A nanobody against a putative LmbE-like protein

The target was a putative LmbE-like protein from Actinomycetes, and the binder a nanobody of 125 residues. Nothing here was measured: structures and outcomes alike were computed. Numbering runs sequentially along each chain rather than following an antibody scheme.

Target sequence: MLARMTATDDRPALQPIREDWDTALCVVAHPDDMEFGAAAAVARWTRQGKKIVYCMVTSGEAGIDGMHPEQCAKTREAEQVESARIVGVDVVDFLRLPDGILEYGVPLRRAIAAEVRKHRPDIVVTNNFRDGWGGRALNQADHIATGKATLDAVRDAGNRWIFAEQLVDGTEPWGGVQEVWAAGSPGAEHGVDITDTFDLGVESLRTHRAYIDGLGWEHFDPAEFLAEASRQAGARMGVTHATMFEVFSMGWGD

Starting design: QVQLQESGGGLVQPGGSLRLSCAASGFLPAGSVMGWFRQAPGKEREFVAASSRSGSGTNYADSVKGRFTISTDNAKNTVYLQMNSLNSGDTAVYYCAAGPVFPDRARLLNGYAYWGQGTQVTVSS

Backbone model:
């Protein structure tokens, strides 16, 4: 008798992420990074009245093989703005650093620290910045650089002597970021129930029309693609759909 | 850790059919794609077909489109390749591949983290 092999998910249950905050800044490498990650959670939070700002480190200009980077940047920025509006985000900043070749270092930290000082958020959200996805599959260099630099830039933004040239025209250090959250991280121990906003997350991903059309799949369905991840996280939290996060405490500035 | 096991290969006459199966043991991460590649003697391994885990998205090499059908059974962590109208050019070792793959890299050998050991398909008159 041949038994079929089945996968079991032995990962621990997800704890509900705290929602006792008012503002967040989301810092990710590329247009669509939010829509493949935390956008449905953002929709939940904006429905609660929270103010959330997106910051894209690049314009994703290298991401469509058949489209010249100059045209691709314009197209993907416009798609990201439309996508953000769907989930209640009115402000999308683009740092316009080069897609595909981000480096962790002082220039990237400086650029993100300026965003933190500008928006003065309670929470900062990024994506998985670990080297991999919890197995043999490697993460992309831009994701890794962005997340690492975001963690450091949050601390940098609170220090009056670091990137001090930014402290002009009324700009002050910001030491008020309480936590940084990395969506989809293999180390995630917290989750957000997105059951009621999952469809908004799907709608927000669909706005990336040029990207999706460039994938070469005959029947790519954003809803079914996103549902796989969200159901797996949801099972760890006892809900239909969840987004998972790794949480870093920033208790800086006491 | 994920292990992939192909089955269903064999000897078949031209015009015949075979159905390949690939069962994944272990936990495949969300966003995983399951695919088939093949390698004829003396040739490079080439893409055949890929599917999202749900089965909703599919991608086929031009040489097999209309003759081969990829399908999935997500509850069993299994991908299938139904091969119809086989010809001598389909003779190869068929490899199952899986893992989290960006959808635009599903045709690439280095897009996949996990590979099976292969199953032989021979089409002879």
């Amino acid at each position: 008798m041949l038994a079929r092999m089945t996968a079991t998910d032995d990962r621990p249950a997800l704890q509900p992420i705290r929602e006792d905050w008012d503002t967040a800044l989301c810092v990710v490498a590329h247009p669509d990074d939010m829509e493949f990650g935390a956008a449905a959670a953002v929709a939940r939070w904006t429905r609660q009245g929270k103010k959330i700002v997106y910051c894209m480190v690049t314009s994703g200009e290298a991401g469509i093989d058949g489209m010249h980077p100059e045209q691709c940047a314009k197209t993907r920025e416009a798609e990201q703005v439309e996508s953000a509006r769907i989930v209640g985000v009115d402000v999308v900043d683009f740092l316009r650093l080069p897609d595909g070749i981000l480096e962790y270092g002082v220039p990237l930290r400086r650029a993100i620290a300026a965003e933190v000082r500008k928006h003065r958020p309670d929470i900062v959200v990024t994506n998985n910045f670990r080297d991999g996805w919890g197995g043999r599959a490697l993460n992309q260099a831009d994701h890794i650089a962005t997340g690492k630099a975001t963690l450091d830039a949050v601390r940098d933004a609170g220090n009056r002597w670091i990137f001090a040239e930014q402290l002009v025209d009324g700009t002050e250090p910001w030491g008020g970021v309480q936590e940084v959250w990395a969506a989809g991280s293999p180390g995630a121990e917290h989750g957000v129930d997105i059951t009621d906003t999952f469809d908004l997350g799907v709608e927000s991903l669909r706005t990336h029309r040029a990207y999706i059309d460039g994938l070469g799949w005959e029947h790519f369905d954003p809803a079914e693609f996103l549902a796989e991840a969200s159901r797996q996280a949801g099972a760890r939290m006892g809900v239909t759909h969840a987004t998972m996060f790794e949480v870093f405490s920033m208790g800086w500035g006491d | 850790q994920v292990q992939l096991q192909e089955s269903g290969g064999g000897l078949v006459q031209p015009g015949g059919s075979l159905r390949l199966s690939c069962a994944a043991s272990g936990f495949l991460p969300a966003g995983s794609v399951m695919g088939w590649f093949r390698q004829a003697p003396g040739k490079e391994r080439e893409f055949v077909a890929a599917s999202s885990r749900s089965g909703s998205g599919t991608n086929y090499a031009d040489s097999v489109k209309g003759r081969f059908t990829i399908s999935t059974d997500n509850a069993k962590n299994t991908v299938y390749l139904q091969m119809n109208s086989l010809n001598s050019g389909d003779t190869a070792v068929y490899y199952c591949a899986a893992g989290p793959v960006f959808p635009d890299r599903a045709r690439l050998l280095n897009g996949y983290a996990y590979w099976g050991q292969g199953t032989q398909v021979t089409v002879s008159s």

The starting design engaged the target with all three complementarity-determining regions (CDRs). In CDR1, Phe27 lay against target Asp9, Arg11 and Gln232, and Ala30 against Glu228 and Ala229. In CDR2, Arg53 formed a salt bridge with target Glu228, while Ser54 and Ser56 hydrogen-bonded to Glu224. Framework Lys65 paired with target Glu218. In CDR3, Phe102 met target Gln140 and His143, and Pro103 rested on Leu215, Phe220 and Phe225. Binder Val33, Asn59 and Ala106 all touched target Trp217.

Each candidate was made from, and compared with, the parent sequence, meaning the best design up to that point.

1. Phe27Trp with Ser32Tyr, both in CDR1, probably made a worse binder. Phe27 had rested on target Asp9, Arg11 and Gln232, whereas Ser32 had only grazed Glu228. The candidate could not be placed reliably on the target, so its new contacts were unknown. Both mutations added bulk, and either might have crowded the loop. Neither was retained.

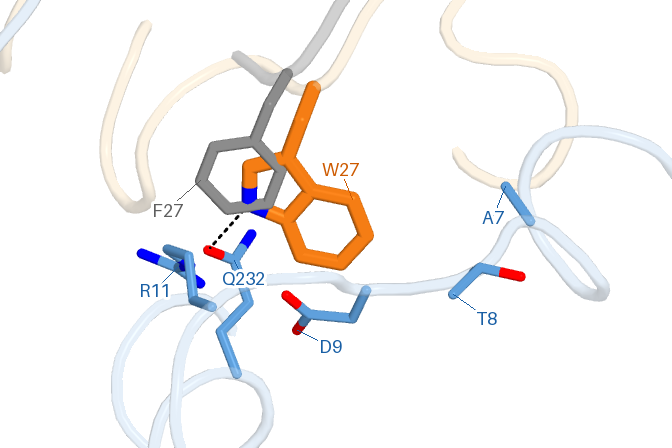
Phe27Trp near target Asp9, Arg11 and Gln232, with the old side chain gray, the new one orange and target residues blue. Throughout, dashed lines are the polar contacts of just the one model drawn; some don't hold up in repeat predictions, and the text doesn't count them.

2. Leu28Thr and Ala30Phe rendered the binder less sticky toward the target in the model. Within CDR1, Leu28 had merely brushed target Gln232, but Ala30 had fitted against Glu228 and Ala229 and hydrogen-bonded to Gln232 through its backbone. No dependable binding mode emerged. A phenyl ring may have been too large for the space around a methyl group, although the two mutations were not separated. The parent sequence stood.

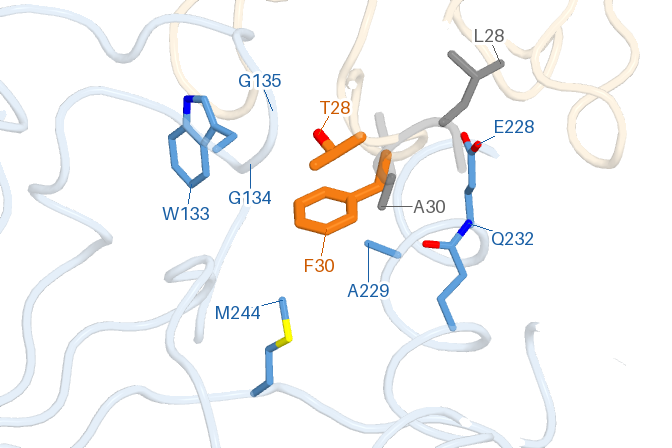
Ala30Phe and Leu28Thr, with target residues including Glu228, Ala229 and Gln232.

3. Val33Ile together with Pro103Leu was predicted to help binding. In CDR1, Ile33 kept valine's contact with target Trp217. In CDR3, Leu103 retained proline's partners, target Leu215, Phe220 and Phe225, and also packed against Phe36 and Trp217, though the backbone hydrogen bond to Trp217 was absent. Binder Phe102 gained target Asn139, and Leu108 replaced Ala106 against Trp217. Fuller occupation of a hydrophobic pocket was a plausible explanation, but the credit belonged to the pair, and both were carried forward.

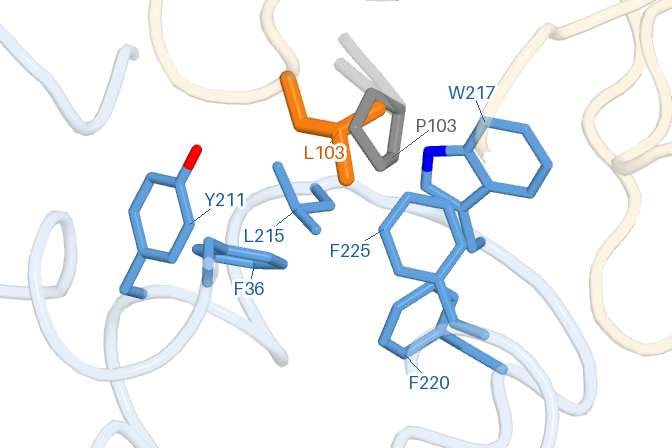
Pro103Leu among target Phe36, Leu215, Trp217, Phe220 and Phe225.

4. Ala30Glu with Ser56Thr was, by prediction, a heavy loser for binding. Ala30 in CDR1 had sat against target Glu228, Ala229 and Gln232. Ser56 in CDR2 had touched Glu224 and shared a main-chain hydrogen bond with Asp221. The candidate's position on the target was uncertain. A larger, negative side chain beside Glu228 or a branched one at position 56 could have been responsible, and both were discarded.

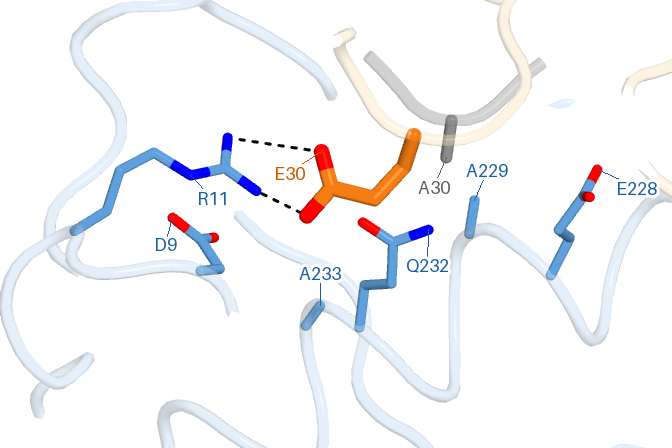
Ala30Glu, with target Glu228, Ala229 and Gln232 among the surrounding residues.

5. With Ser52Leu, the binder outperformed the parent sequence in the computation. The small CDR2 serine had scarcely reached target Trp217, whereas leucine packed against Trp217, Phe220 and Phe225. Elsewhere, binder Pro29 gained contact with target Trp133, and Arg53 lost its packing against Glu228. Leucine probably covered aromatic surface that the short, polar serine had left unused. This candidate became the parent sequence.

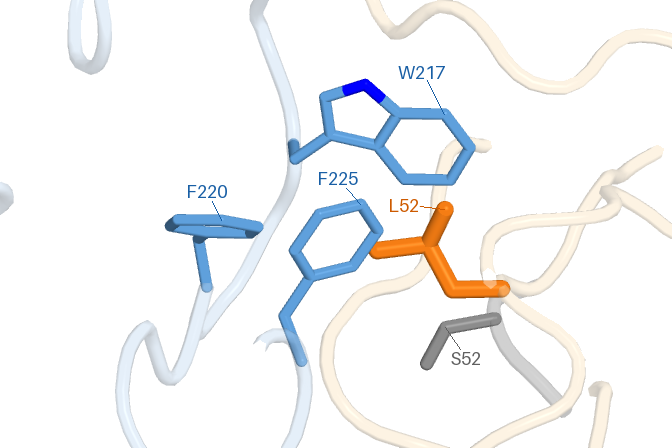
Ser52Leu beside target Trp217, Phe220 and Phe225.

6. Ser56Val probably gave a poorer binder. Like serine, the CDR2 valine lay against target Asp221, Glu224 and Phe225 and kept the main-chain hydrogen bond to Asp221, so the contacts did not explain the result. Branching near the backbone, a feature shared with the threonine tried earlier, may have suited this site poorly. Serine stayed.

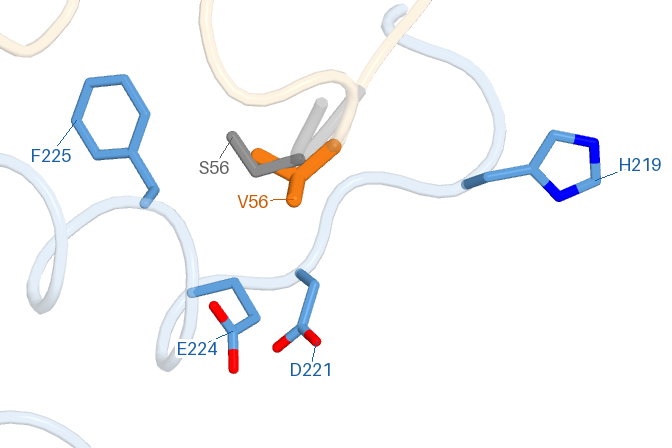
Ser56Val near target His219, Asp221, Glu224 and Phe225.

7. Ala30Arg and Thr58Phe left the modelled binder far less sticky. Ala30 in CDR1 had nestled against target Glu228 and Ala229, and Thr58 in CDR2 had hydrogen-bonded to Glu218, backbone to backbone. No trustworthy complex was obtained. Aromatic, acidic and basic replacements for Ala30 had now all fared badly, suggesting a limit on size, although each had come with a second mutation. The parent sequence was kept.

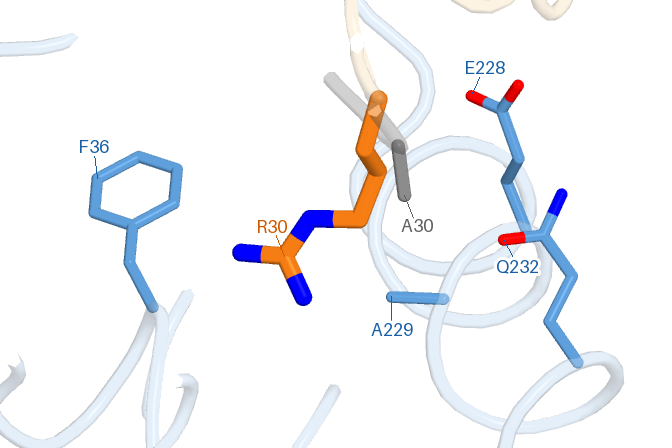
Ala30Arg with target Phe36, Glu228, Ala229 and Gln232.

8. Gly26Ser was expected to hinder binding. This CDR1 glycine had only skimmed target Ala7, and serine made no lasting contact. Further away, binder Pro29 lost target Trp133, and Val101 took over from Leu103 against Phe225. The effect appeared indirect, perhaps because glycine permits backbone angles that other residues resist. The mutation was dropped.

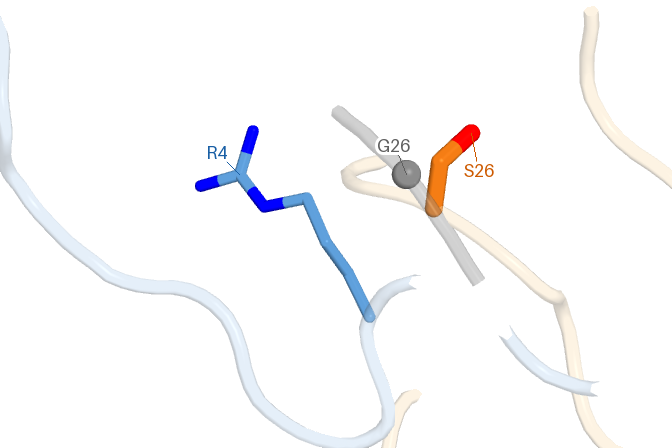
Gly26Ser and target Arg4.

9. Ser54Ile came out as a predicted loser for binding. In CDR2, serine had touched target Glu228, and isoleucine extended this to Glu224 and Phe225. However, the binder shifted. Its Gly55 and Ser56 gained hydrogen bonds to target Asp221 and Glu224, respectively, while in CDR1 Phe27 lost Arg11, Pro29 lost Trp133 and Ala30 lost Ala229. The local gains apparently did not repay the disturbance, and the parent sequence remained.

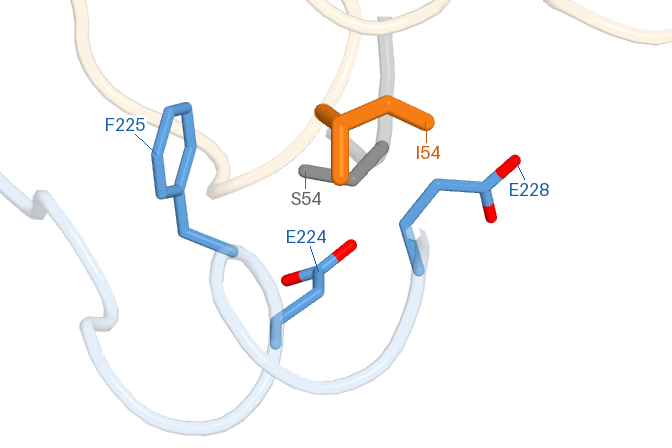
Ser54Ile beside target Glu224, Phe225 and Glu228.

10. With Phe102Gln, the binder underperformed the parent sequence in the model. The CDR3 phenylalanine had packed against target Trp133, Asn139, Gln140 and His143. Glutamine approached the first three only lightly and missed His143, and binder Pro29 also lost Trp133. Despite its polar members, this patch seemed to prefer a broad, flat ring to a flexible amide. Phenylalanine was retained.

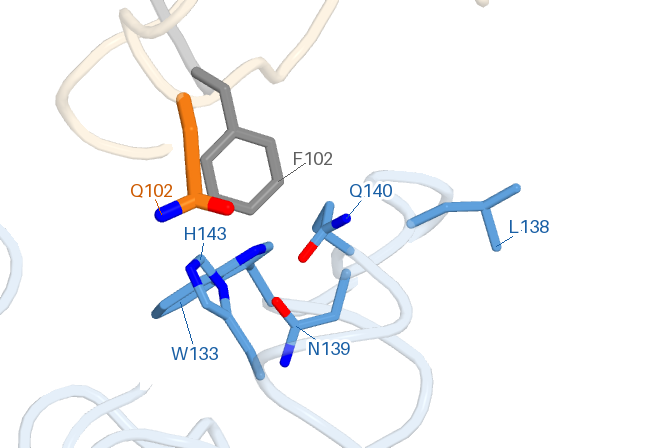
Phe102Gln among target Trp133, Asn139, Gln140 and His143.

11. Gly31Leu probably produced a much worse binder. The CDR1 glycine had hydrogen-bonded to target Glu228 through its backbone. Leucine reached Phe225 but gave up that bond, and binder Pro29 parted from target Trp133. Glycine may have allowed a close approach or a loop shape that a bulky side chain prevented. The mutation went no further.

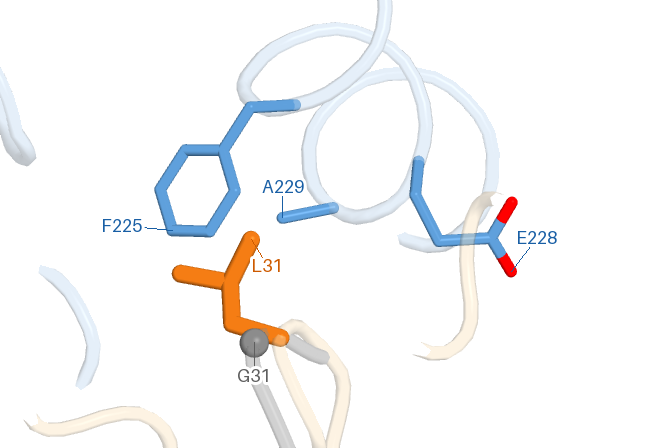
Gly31Leu near target Phe225, Glu228 and Ala229.

12. Ile33Tyr with Thr58Pro was computed to make the binder much less sticky. Ile33 in CDR1 had leaned on target Trp217, and Thr58 in CDR2 had supplied the main-chain hydrogen bond to Glu218. The modelling did not settle on a credible arrangement. Tyrosine might have crowded Trp217, while proline, which restricts the backbone and lacks an amide hydrogen, might have disrupted the pairing with Glu218. The cause stayed unresolved, and neither was kept.

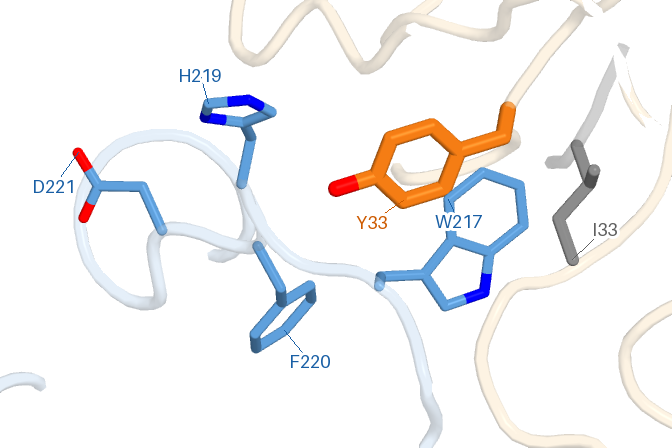
Ile33Tyr with target Trp217, His219, Phe220 and Asp221.

13. Ser54His and Arg105Met together helped predicted binding. In CDR2, His54 touched target Glu224 as well as serine's partner, Glu228. In CDR3, Arg105 had just grazed target Leu215, and methionine found no steady partner. Binder Asn59 moved its hydrogen bond from the backbone of target Gly216 to that of Leu215, Ala106 displaced Leu108 at Trp217, and Phe27 lost Arg11. A polar ring may have suited the glutamates better than isoleucine had, but histidine's contribution was not isolated. Both mutations entered the parent sequence.

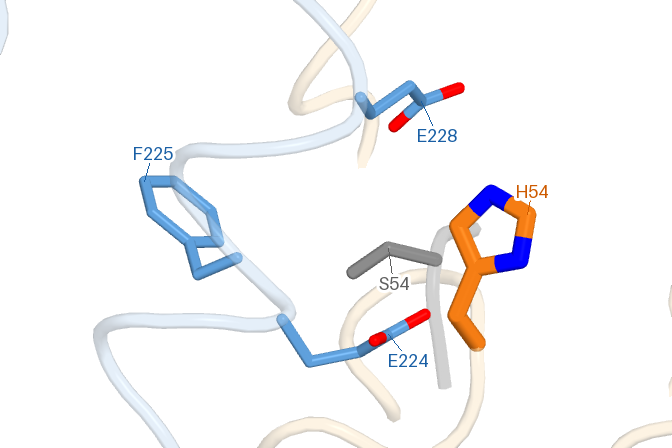
Ser54His beside target Glu224, Phe225 and Glu228.

14. Asp104Ser could be called a winner for modelled binding. Both aspartate and serine lay against target Leu215, so the contacts of this CDR3 position offered no explanation. A small neutral residue may have been easier to bury beside leucine, since a carboxylate is costly to strip of water. The mutation was carried forward.

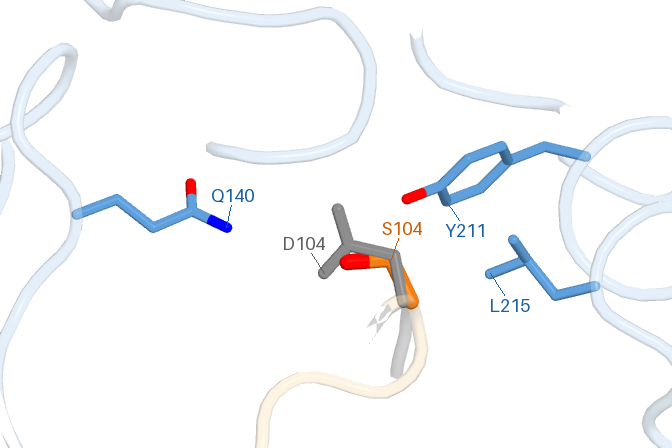
Asp104Ser near target Gln140, Tyr211 and Leu215.

15. With Arg107Ser, the binder was predicted to fall far short of the parent sequence. The CDR3 arginine had only brushed target Leu215 and Gly216, and serine held no stable contact, yet the whole binder moved. Its Asn59 lost target Leu215 and Gly216, and Pro100 lost Ala137. New contacts from binder Gly31, Ala50 and Val101, to target Glu228, Trp217 and Trp133 respectively, evidently did not compensate. Arginine, which may have supported the loop's shape, was kept.

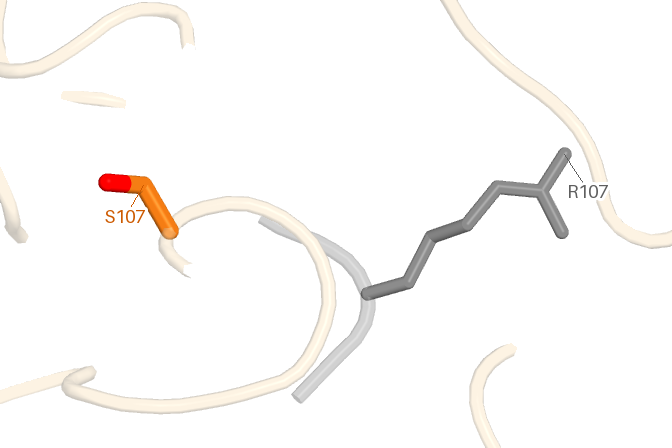
Arg107Ser, with the old binder laid onto the new pose and no target residue close enough to be drawn.

16. Leu103Ile was probably a neutral change. The CDR3 isoleucine preserved leucine's packing against target Phe36, Trp217 and Phe225, along with the backbone hydrogen bond to Trp217 that had reappeared in the parent sequence. It also reached Leu215, and binder Gly31 regained its bond to target Glu228. The pocket seemed to accept either isomer, and leucine remained.

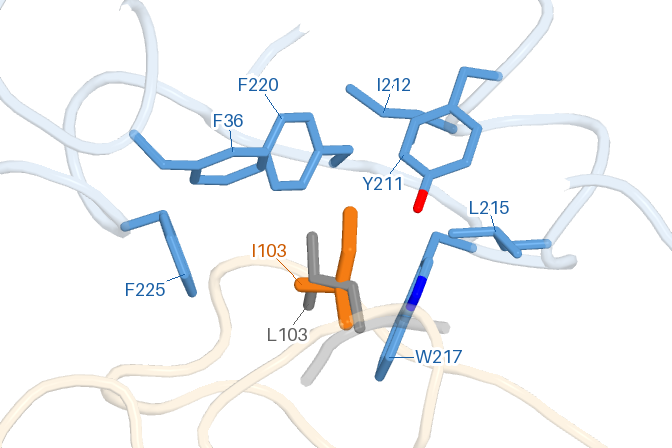
Leu103Ile among target residues including Phe36, Leu215, Trp217 and Phe225.

17. Phe102Leu with Leu103Phe, neighbors in CDR3, lessened the binder's predicted stickiness. Phe103 added target Ile212 and Phe220 to leucine's contacts, and binder Gly31 again bonded to target Glu228. Leu102, however, held only Gln140, surrendering Trp133, Asn139 and His143. Losing the ring at position 102 was the likelier cost, given the glutamine result, though Phe103 was never examined alone. Neither mutation was adopted.

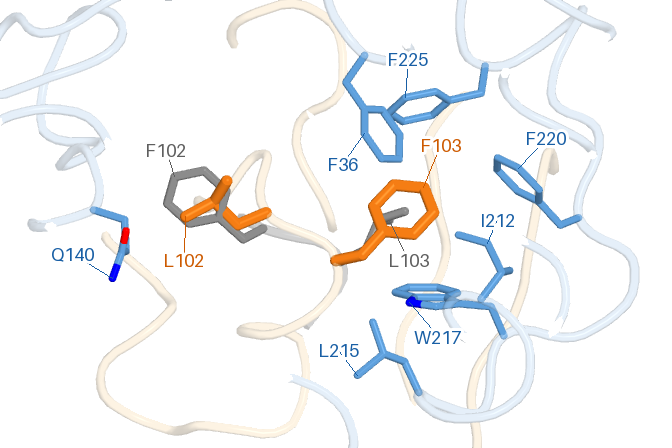
Leu103Phe and Phe102Leu, with target residues including Phe36, Gln140, Ile212, Trp217 and Phe220.

The best design overall was candidate 14, which carried Val33Ile, Ser52Leu, Ser54His, Pro103Leu, Asp104Ser and Arg105Met. It was predicted to bind far better than the starting design, and its interface was modelled with confidence.

Final design: QVQLQESGGGLVQPGGSLRLSCAASGFLPAGSIMGWFRQAPGKEREFVAASLRHGSGTNYADSVKGRFTISTDNAKNTVYLQMNSLNSGDTAVYYCAAGPVFLSMARLLNGYAYWGQGTQVTVSS

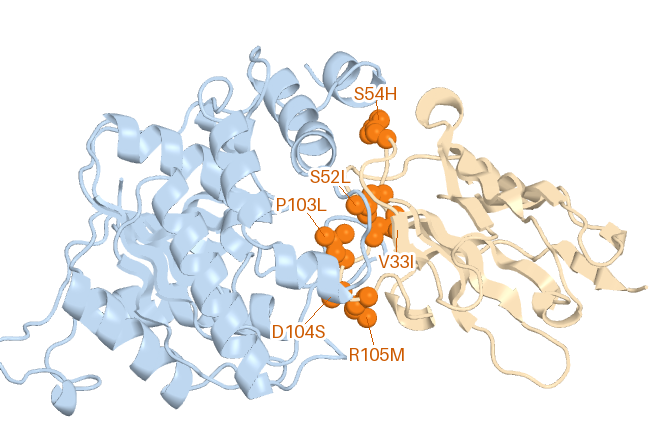
The whole final complex, with the target pale blue, the binder pale orange and the side chains that differ from the start as orange spheres.

Taken together, the predictions favored aliphatic side chains against the target's aromatic cluster of Phe36, Trp217, Phe220 and Phe225: leucine at binder position 52, leucine or isoleucine at 103, and isoleucine at 33, the last introduced only in a pair. The adjoining target patch of Trp133, Asn139, Gln140 and His143 was best served by phenylalanine at binder position 102.

Around that core, the preferred side chains were polar. Binder Ser104 lay against target Leu215, and His54, which arrived with Met105, lay beside Glu228. Binder Arg53 and Lys65 formed salt bridges with target Glu228 and Glu218, while Ser56 and Thr58 paired with the backbone of Asp221 and Glu218.

The predictions argued against replacing binder Gly26, Gly31 or Arg107, and against isoleucine at 54 or valine at 56. Less certainly, because the mutations came in pairs, they disfavored bulkier residues at 27, 30, 32 and 33, and phenylalanine or proline at 58. Added hydrophobic contact was favored chiefly where it filled the aromatic cluster and left the binder's seating intact.